Designing a Minibinder Against an OmpA-Like Domain

A protein surface that mixes nonpolar side chains with amides and charged groups poses a chemical problem. Covering the nonpolar groups releases water favorably, but any polar group buried along with them needs a new hydrogen-bonding partner. The site considered here, on an OmpA-like domain-containing protein from Weeksellaceae, spreads such a mixture across helix, strand and loop.

The target sequence is: MPPLKDQWYNFDNVNFKMGSTNQLEAGSAEQVANLVAILKAYPDAKIKIGGYTDKTGDAAVNKEISQKRADFIKGELAKAGVGAQVVSAEGYGSEFAKVPAEASDEERAADRKMAVRFTK

The starting binder, a 77-residue minibinder with three helices, is: SVTKKDKKKIAKEFFRYFSQQASGLPDGDEEAAAAFAAASEKALKKFLKAQKKQKKKKFSPTNQKFVFIILLREELQ

A model of the two together, with the target as the first chain:
């Protein structure tokens, strides 16, 4: 059997307000609720949560911010009763950012994301 | 709201996307490619059945992709 490659899938339309680790942009709560519904429908599925920033700012601070954001999403899933299906929440900061720090905010937005990986 | 025709179109797009992922397998591993294609087809059929059973819920491409990924991983065990 060919293995399905482990990939991080963007958690589209889940965005934090600028500078926040616990406040989501409008529409994001609905996307989190949709993921809850999926996990409830497939109780054997397990996921990891990943957080990513752009290249601006200090790398260590970005790692901490992204970790707190990933933990926040895991916490929201746990509050909804699906916490056992969340294996881990990790912040990667700017480690995987591709857009240069001097690029426009619109270009850097592609690096600012939350992502989901399915483990089982 | 998303129609039955739209759901089938989305499912076919996911099947094509994940089939393209399989084309990146090592050259000459035709047995693995065939097994991936068979698993993908079974997952697509289950995906379409699941879409029919869903109550009217707001569906986004991301949500439908996650469901398909779950089903495909189950077939590839």
């Amino acid at each position: 059997m060919p293995p399905l490659k482990d990939q991080w899938y963007n958690f589209d339309n889940v965005n934090f307000k600028m500078g926040s680790t616990n406040q989501l942009e409008a529409g994001s709560a609905e996307q989190v609720a949709n993921l809850v519904a999926i996990l409830k429908a497939y109780p054997d599925a397990k996921i990891k949560i990943g957080g990513y920033t752009d290249k601006t700012g200090d790398a260590a601070v970005n790692k901490e911010i992204s970790q707190k954001r990933a933990d926040f999403i895991k916490g929201e899933l746990a509050k909804a009763g699906v916490g056992a299906q969340v294996v881990s929440a990790e912040g990667y900061g700017s480690e995987f950012a591709k857009v240069p720090a001097e690029a426009s905010d619109e270009e850097r937005a592609a690096d600012r994301k939350m992502a989901v990986r399915f483990t089982k | 709201s998303v129609t039955k025709k739209d759901k089938k179109k989305i499912a076919k797009e996911f099947f094509r996307y994940f089939s393209q992922q399989a084309s990146g397998l090592p050259d000459g591993d035709e047995e693995a490619a065939a097994a991936f294609a068979a698993a993908s087809e079974k997952a697509l059929k289950k995906f379409l059945k699941a879409q029919k059973k869903q109550k009217k819920k707001k569906f986004s491409p991301t949500n439908q992709k996650f469901v398909f990924i779950i089903l495909l991983r189950e077939e590839l065990q």

All structures and effects on binding described here come from a computer model's assessment of the interface, and none is measured. Each variant is made from the best design so far, called the baseline, and compared with it. Mutations always refer to the binder. The starting design has no reliable predicted position on the target.

The variant p.Glu75Lys/p.Leu76Gly ranks lower than the starting design. It reverses a charge near the end of helix 3 and replaces a helix-favoring leucine with flexible glycine. Neither design docks convincingly, so contacts cannot explain the result.

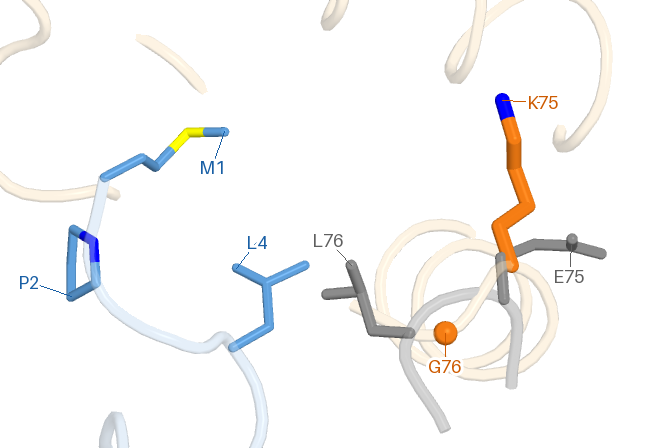
The p.Glu75Lys/p.Leu76Gly mutations near target Met1, Pro2 and Leu4, with old side chains in gray, new ones in orange and target residues in blue. In every panel, a dashed line is a polar contact in that particular model; the description keeps to bonds found in a majority of the models.

With p.Val67Tyr, predicted binding is reduced. A small branched side chain in helix 3 becomes a large phenolic one, and the binder's placement remains uncertain.

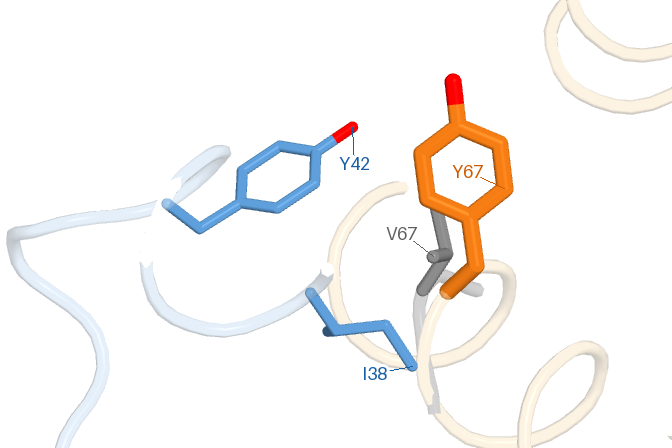
The p.Val67Tyr mutation with target Ile38 and Tyr42.

The mutation p.Ile70Met also ranks lower. It keeps this helix 3 position nonpolar while trading branching for flexibility, but there is no dependable complex from which to draw a reason.

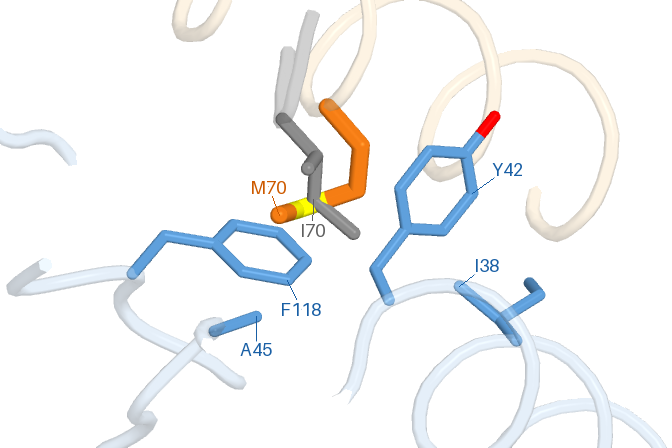
The p.Ile70Met mutation among target Ile38, Tyr42, Ala45 and Phe118.

In helix 2, p.Phe36Met/p.Ala39Trp reduces predicted binding. An aromatic side chain is removed and a larger one is added a turn away, without settling how the binder sits.

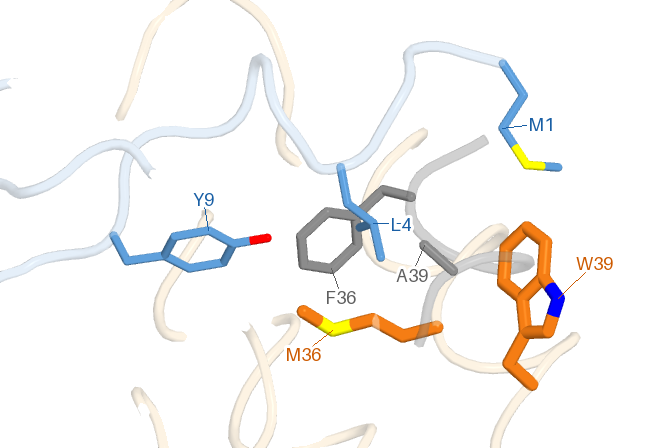
The p.Phe36Met/p.Ala39Trp mutations near target Met1, Leu4 and Tyr9, with the old binder superimposed on the new pose.

The combination p.Phe66Leu/p.Arg73Ala/p.Glu75Arg ranks lower, so the starting design remains the baseline. Helix 3 loses a ring and has its charges rearranged, and the docking is still too uncertain to interpret.

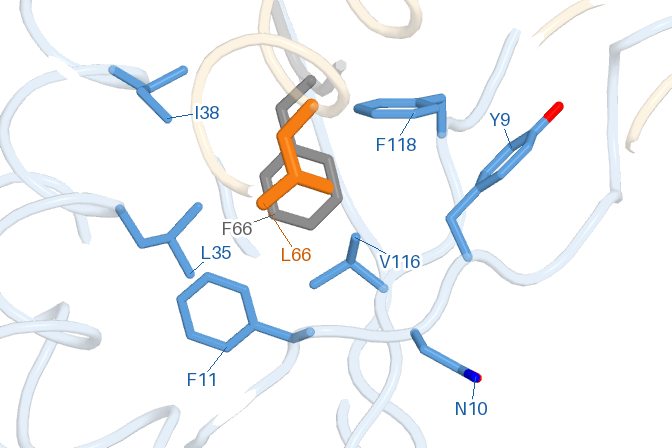
The p.Phe66Leu mutation with target residues including Tyr9, Phe11, Leu35 and Phe118.

With p.Phe36Tyr/p.Asn63Leu, predicted binding is improved, and both mutations are kept. The binder now adopts a well-defined position. Its Tyr36, in helix 2, rests against target Leu4, while its Leu63, in helix 3, meets target Asn34 and Ile38. Replacing an amide with a hydrocarbon plausibly suits the nonpolar isoleucine opposite, although the effects of the two mutations cannot be separated.

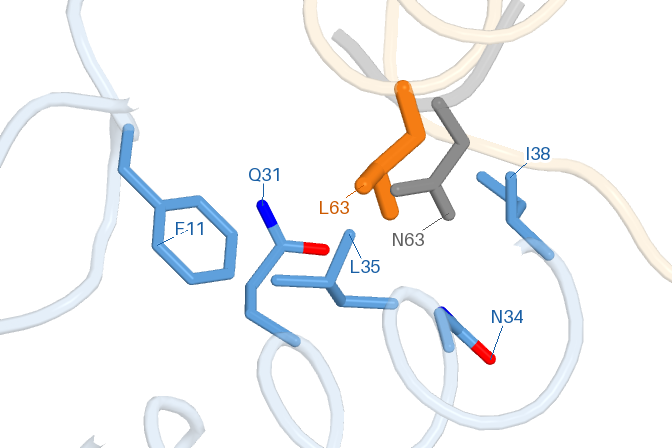
The p.Asn63Leu mutation with target Phe11, Gln31, Asn34, Leu35 and Ile38.

The variant p.Gln54Phe ranks higher and becomes the baseline. The glutamine in helix 2 has no consistent partner, whereas the phenylalanine lies against target Ala41 and Tyr42. The backbone of binder Lys58 also gains a hydrogen bond to target Asn34. The ring probably helps by covering more nonpolar surface at the end of the target helix.

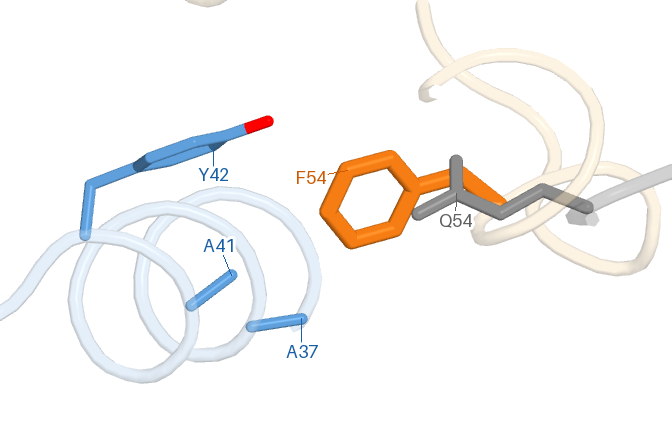
The p.Gln54Phe mutation beside target Ala37, Ala41 and Tyr42.

Near the start of helix 3, p.Thr62Ser improves predicted binding and is carried forward. Threonine touches target Asp12 and hydrogen-bonds to it. Serine preserves those interactions and adds a hydrogen bond to the backbone of target Asn10. Losing the methyl group may let the hydroxyl fit this polar loop more easily.

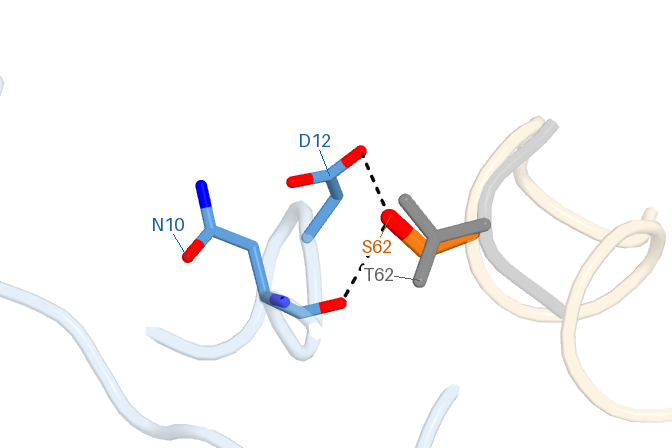
The p.Thr62Ser mutation with target Asn10 and Asp12.

Predicted binding is essentially unchanged by p.Arg73Met, and the baseline keeps its arginine. That helix 3 residue contacts target Phe118 and hydrogen-bonds to the backbone of target Thr119. Methionine gives up the bond but touches target Leu4, Lys5, Phe118 and Lys120, while binder Ser62 gains a hydrogen bond to the backbone of target Asp12. The gains and the loss appear to balance.

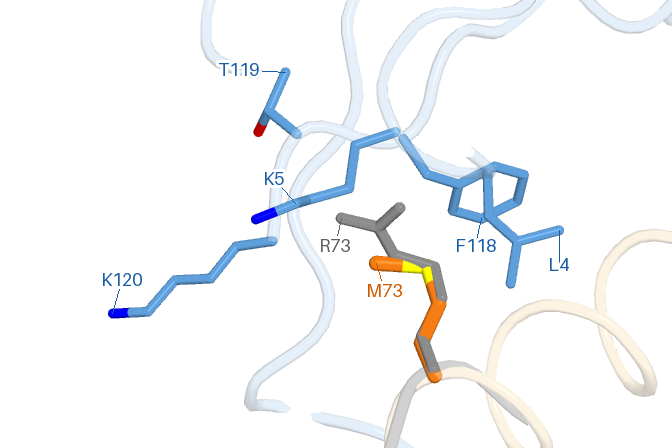
The p.Arg73Met mutation among target Leu4, Lys5, Phe118, Thr119 and Lys120.

The mutation p.Val67Ile ranks about level with the baseline and is not adopted. Valine touches target Ile38 and Tyr42, but isoleucine here retains only the former. Binder Ser62 exchanges its existing hydrogen bonds for one to the backbone of target Asp12, and binder Lys57 loses contact with target Ala37. The extra carbon seems to be tolerated without net benefit.

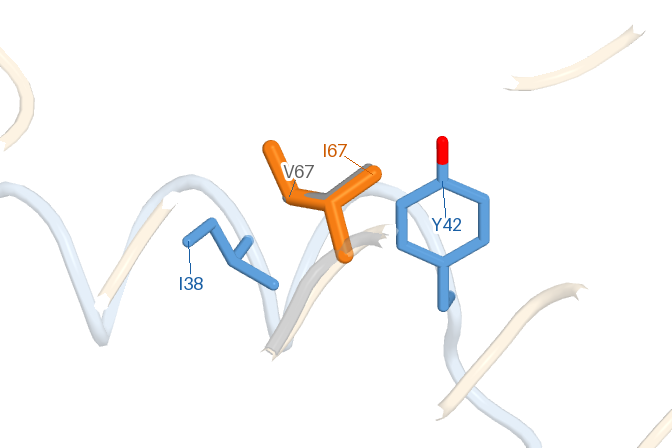
The p.Val67Ile mutation beside target Ile38 and Tyr42.

For p.Phe59Tyr/p.Ile69Met/p.Leu76Met, predicted binding is reduced. Each position keeps its target partners: Asn34 and Ile38 for loop position 59, Tyr9 and Phe118 for position 69, and Met1 and Leu4 for position 76, the latter two positions lying in helix 3. Elsewhere, binder Phe18 loses target Leu4, and binder Phe54 loses target Ala37 and Ala41. These losses may outweigh new contacts, such as that of binder Phe66 with target Ile38, but no single mutation can be blamed.

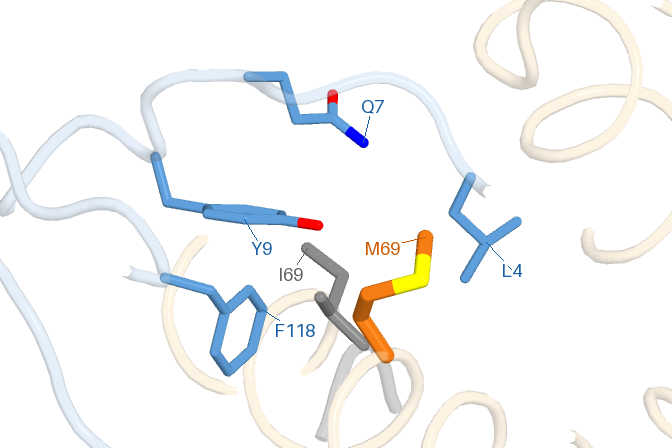
The p.Ile69Met mutation with target Leu4, Gln7, Tyr9 and Phe118.

The variant p.Gly24Leu/p.Pro61Lys/p.Arg73Met ranks higher, and all three mutations enter the baseline. Binder Met73 again trades arginine's hydrogen bond for broader packing around target Phe118. Positions 24 and 61 have no persistent target contact before or after. Among other shifts, binder Leu25 gains target Met1 and binder Phe66 gains target Asn10, while binder Lys57 loses target Asn34 and Ala37. Because p.Arg73Met alone is neutral, the improvement seems to need at least one of its companions. Replacing glycine in helix 1 or proline in helix 3 could alter the backbone's preferred shape and so reposition neighboring residues.

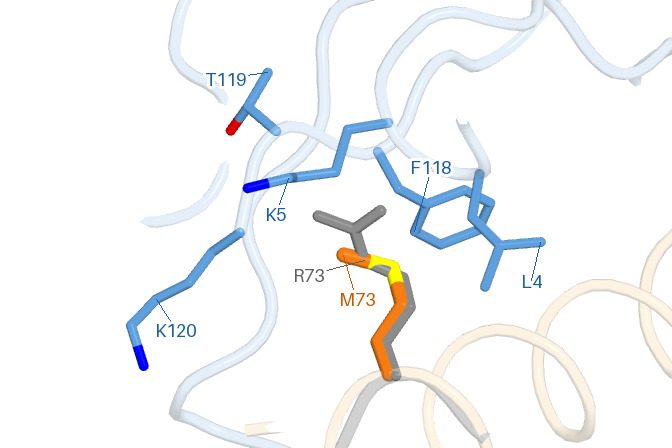
The p.Arg73Met mutation in this variant, with target Leu4, Lys5, Phe118, Thr119 and Lys120.

With p.Leu71Arg, predicted binding is sharply reduced. The leucine in helix 3 rests on target Tyr42, and with arginine in its place the binder no longer docks reliably. A long, charged side chain is probably a poor substitute in this nonpolar contact.

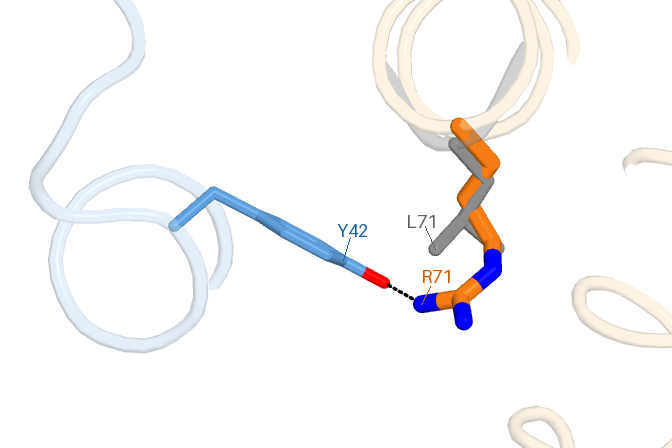
The p.Leu71Arg mutation beside target Tyr42.

Applied to the current baseline, p.Val67Tyr ranks far lower. Tyrosine touches target Ile38 and Tyr42, as valine does, but binder Phe18, Leu25 and Phe54 lose target Leu4, Met1 and Ala41, respectively. Other contacts appear, including binder Gln21 with target Leu4. This pattern suggests that the bulky ring fits only by shifting the rest of the interface.

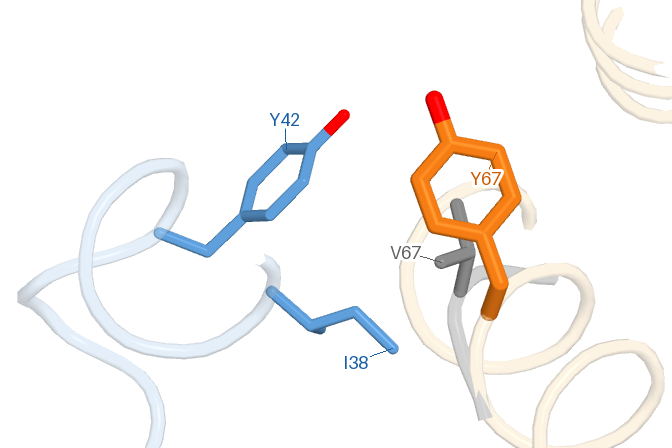
The p.Val67Tyr mutation in this variant, with target Ile38 and Tyr42.

The pair p.Leu25Phe/p.Ser40Val improves predicted binding and is retained. In the loop after helix 1, phenylalanine contacts target Met1 and Pro2, just as leucine does. Position 40, in helix 2, has no stable target contact in either form. The ring may cover the target's nonpolar amino terminus better, or valine may help the binder's own packing, and the contacts do not distinguish these possibilities.

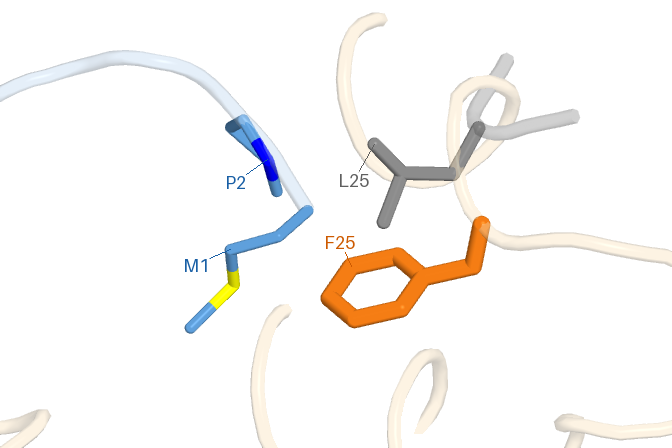
The p.Leu25Phe mutation with target Met1 and Pro2.

The variant p.Phe66Gly/p.Leu71His ranks lower. Binder Phe66 nestles among target Tyr9, Asn10, Phe11, Leu35, Val116 and Phe118, whereas glycine only grazes the last of these. Histidine maintains leucine's contact with target Tyr42 and adds a hydrogen bond to it, while binder Ser62 loses its hold on target Asp12. Emptying a largely hydrophobic pocket is a likely cause of the decline, though the histidine may contribute.

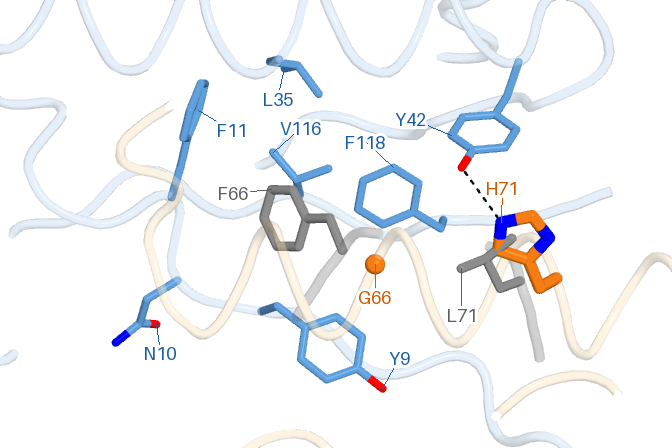
The p.Phe66Gly/p.Leu71His mutations with target residues including Tyr9, Phe11, Tyr42 and Phe118.

Predicted binding is improved by p.Gln20Ser/p.Gln64Tyr/p.Val67Ile, which becomes the baseline. Position 20 in helix 1 and position 64 in helix 3 do not consistently touch the target, before or after. Isoleucine this time keeps valine's contacts with both target Ile38 and Tyr42, while binder Phe54 loses that tyrosine. The contacts do not explain the gain, and since p.Val67Ile is neutral on an earlier baseline, it cannot simply be given the credit.

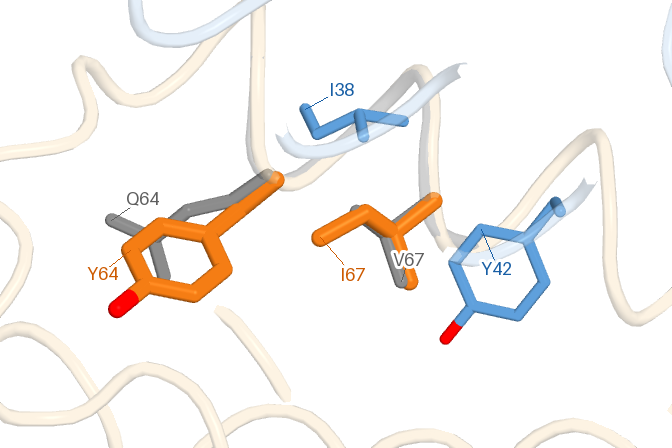
The p.Gln64Tyr/p.Val67Ile mutations with target Ile38 and Tyr42.

The loop mutation p.Lys58Arg leaves predicted binding about the same and is not kept. Both residues hydrogen-bond through their backbone to target Gln31 and Asn34. Arginine also reaches target Glu30 and forms a salt bridge, whose benefit may be offset by the cost of taking both charges partly out of water.

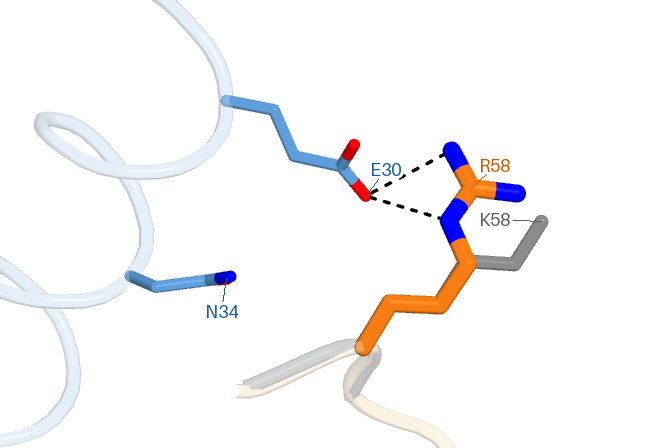
The p.Lys58Arg mutation with target Glu30 and Asn34.

The best design overall ranks far higher than the start and has a confidently predicted interface. It carries p.Gln20Ser/p.Gly24Leu/p.Leu25Phe/p.Phe36Tyr/p.Ser40Val/p.Gln54Phe/p.Pro61Lys/p.Thr62Ser/p.Asn63Leu/p.Gln64Tyr/p.Val67Ile/p.Arg73Met.

Its sequence is: SVTKKDKKKIAKEFFRYFSSQASLFPDGDEEAAAAYAAAVEKALKKFLKAQKKFKKKKFSKSLYKFIFIILLMEELQ

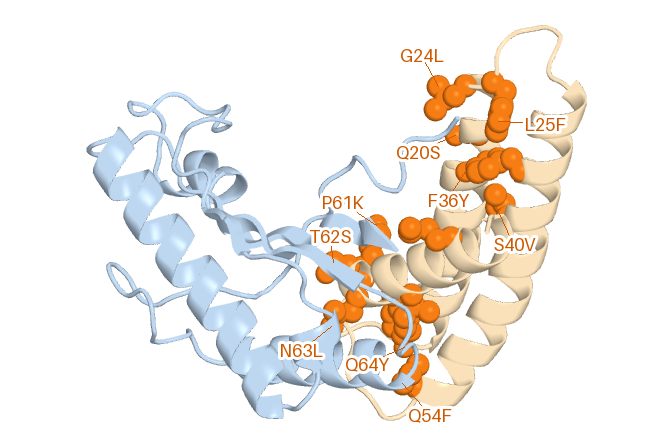
The whole final complex, with the target in pale blue, the binder in pale orange and side chains that differ from the start as orange spheres.

Against this target, the predictions favor a binder whose helix 3 presents a continuous nonpolar face. At its center, binder Phe66 places an aromatic ring among target Tyr9, Phe11, Leu35, Val116 and Phe118. Aliphatic side chains surround it: binder Leu63 meets target Phe11, Leu35 and Ile38, binder Ile67 and Leu71 meet target Tyr42, and binder Ile69, Ile70 and Met73 meet target Phe118. Position 67 accepts valine or isoleucine, and position 73 accepts arginine or methionine.

Around that face, the favored design sets binder Phe54 against target Ala41 and binder Phe59 against target Ile38, while binder Phe18, Leu24, Phe25 and Tyr36 cover the target's amino terminus. Polar partners come from a small serine at binder position 62, beside target Asp12, and from the backbone at binder position 58, beside target Gln31 and Asn34.

The predictions argue most strongly against a bulky tyrosine at binder position 67 and a charged arginine at position 71. Shrinking binder Phe66 also looks unfavorable, although that evidence comes only from combined mutations, and adding a salt bridge to target Glu30 brings no clear gain in predicted binding.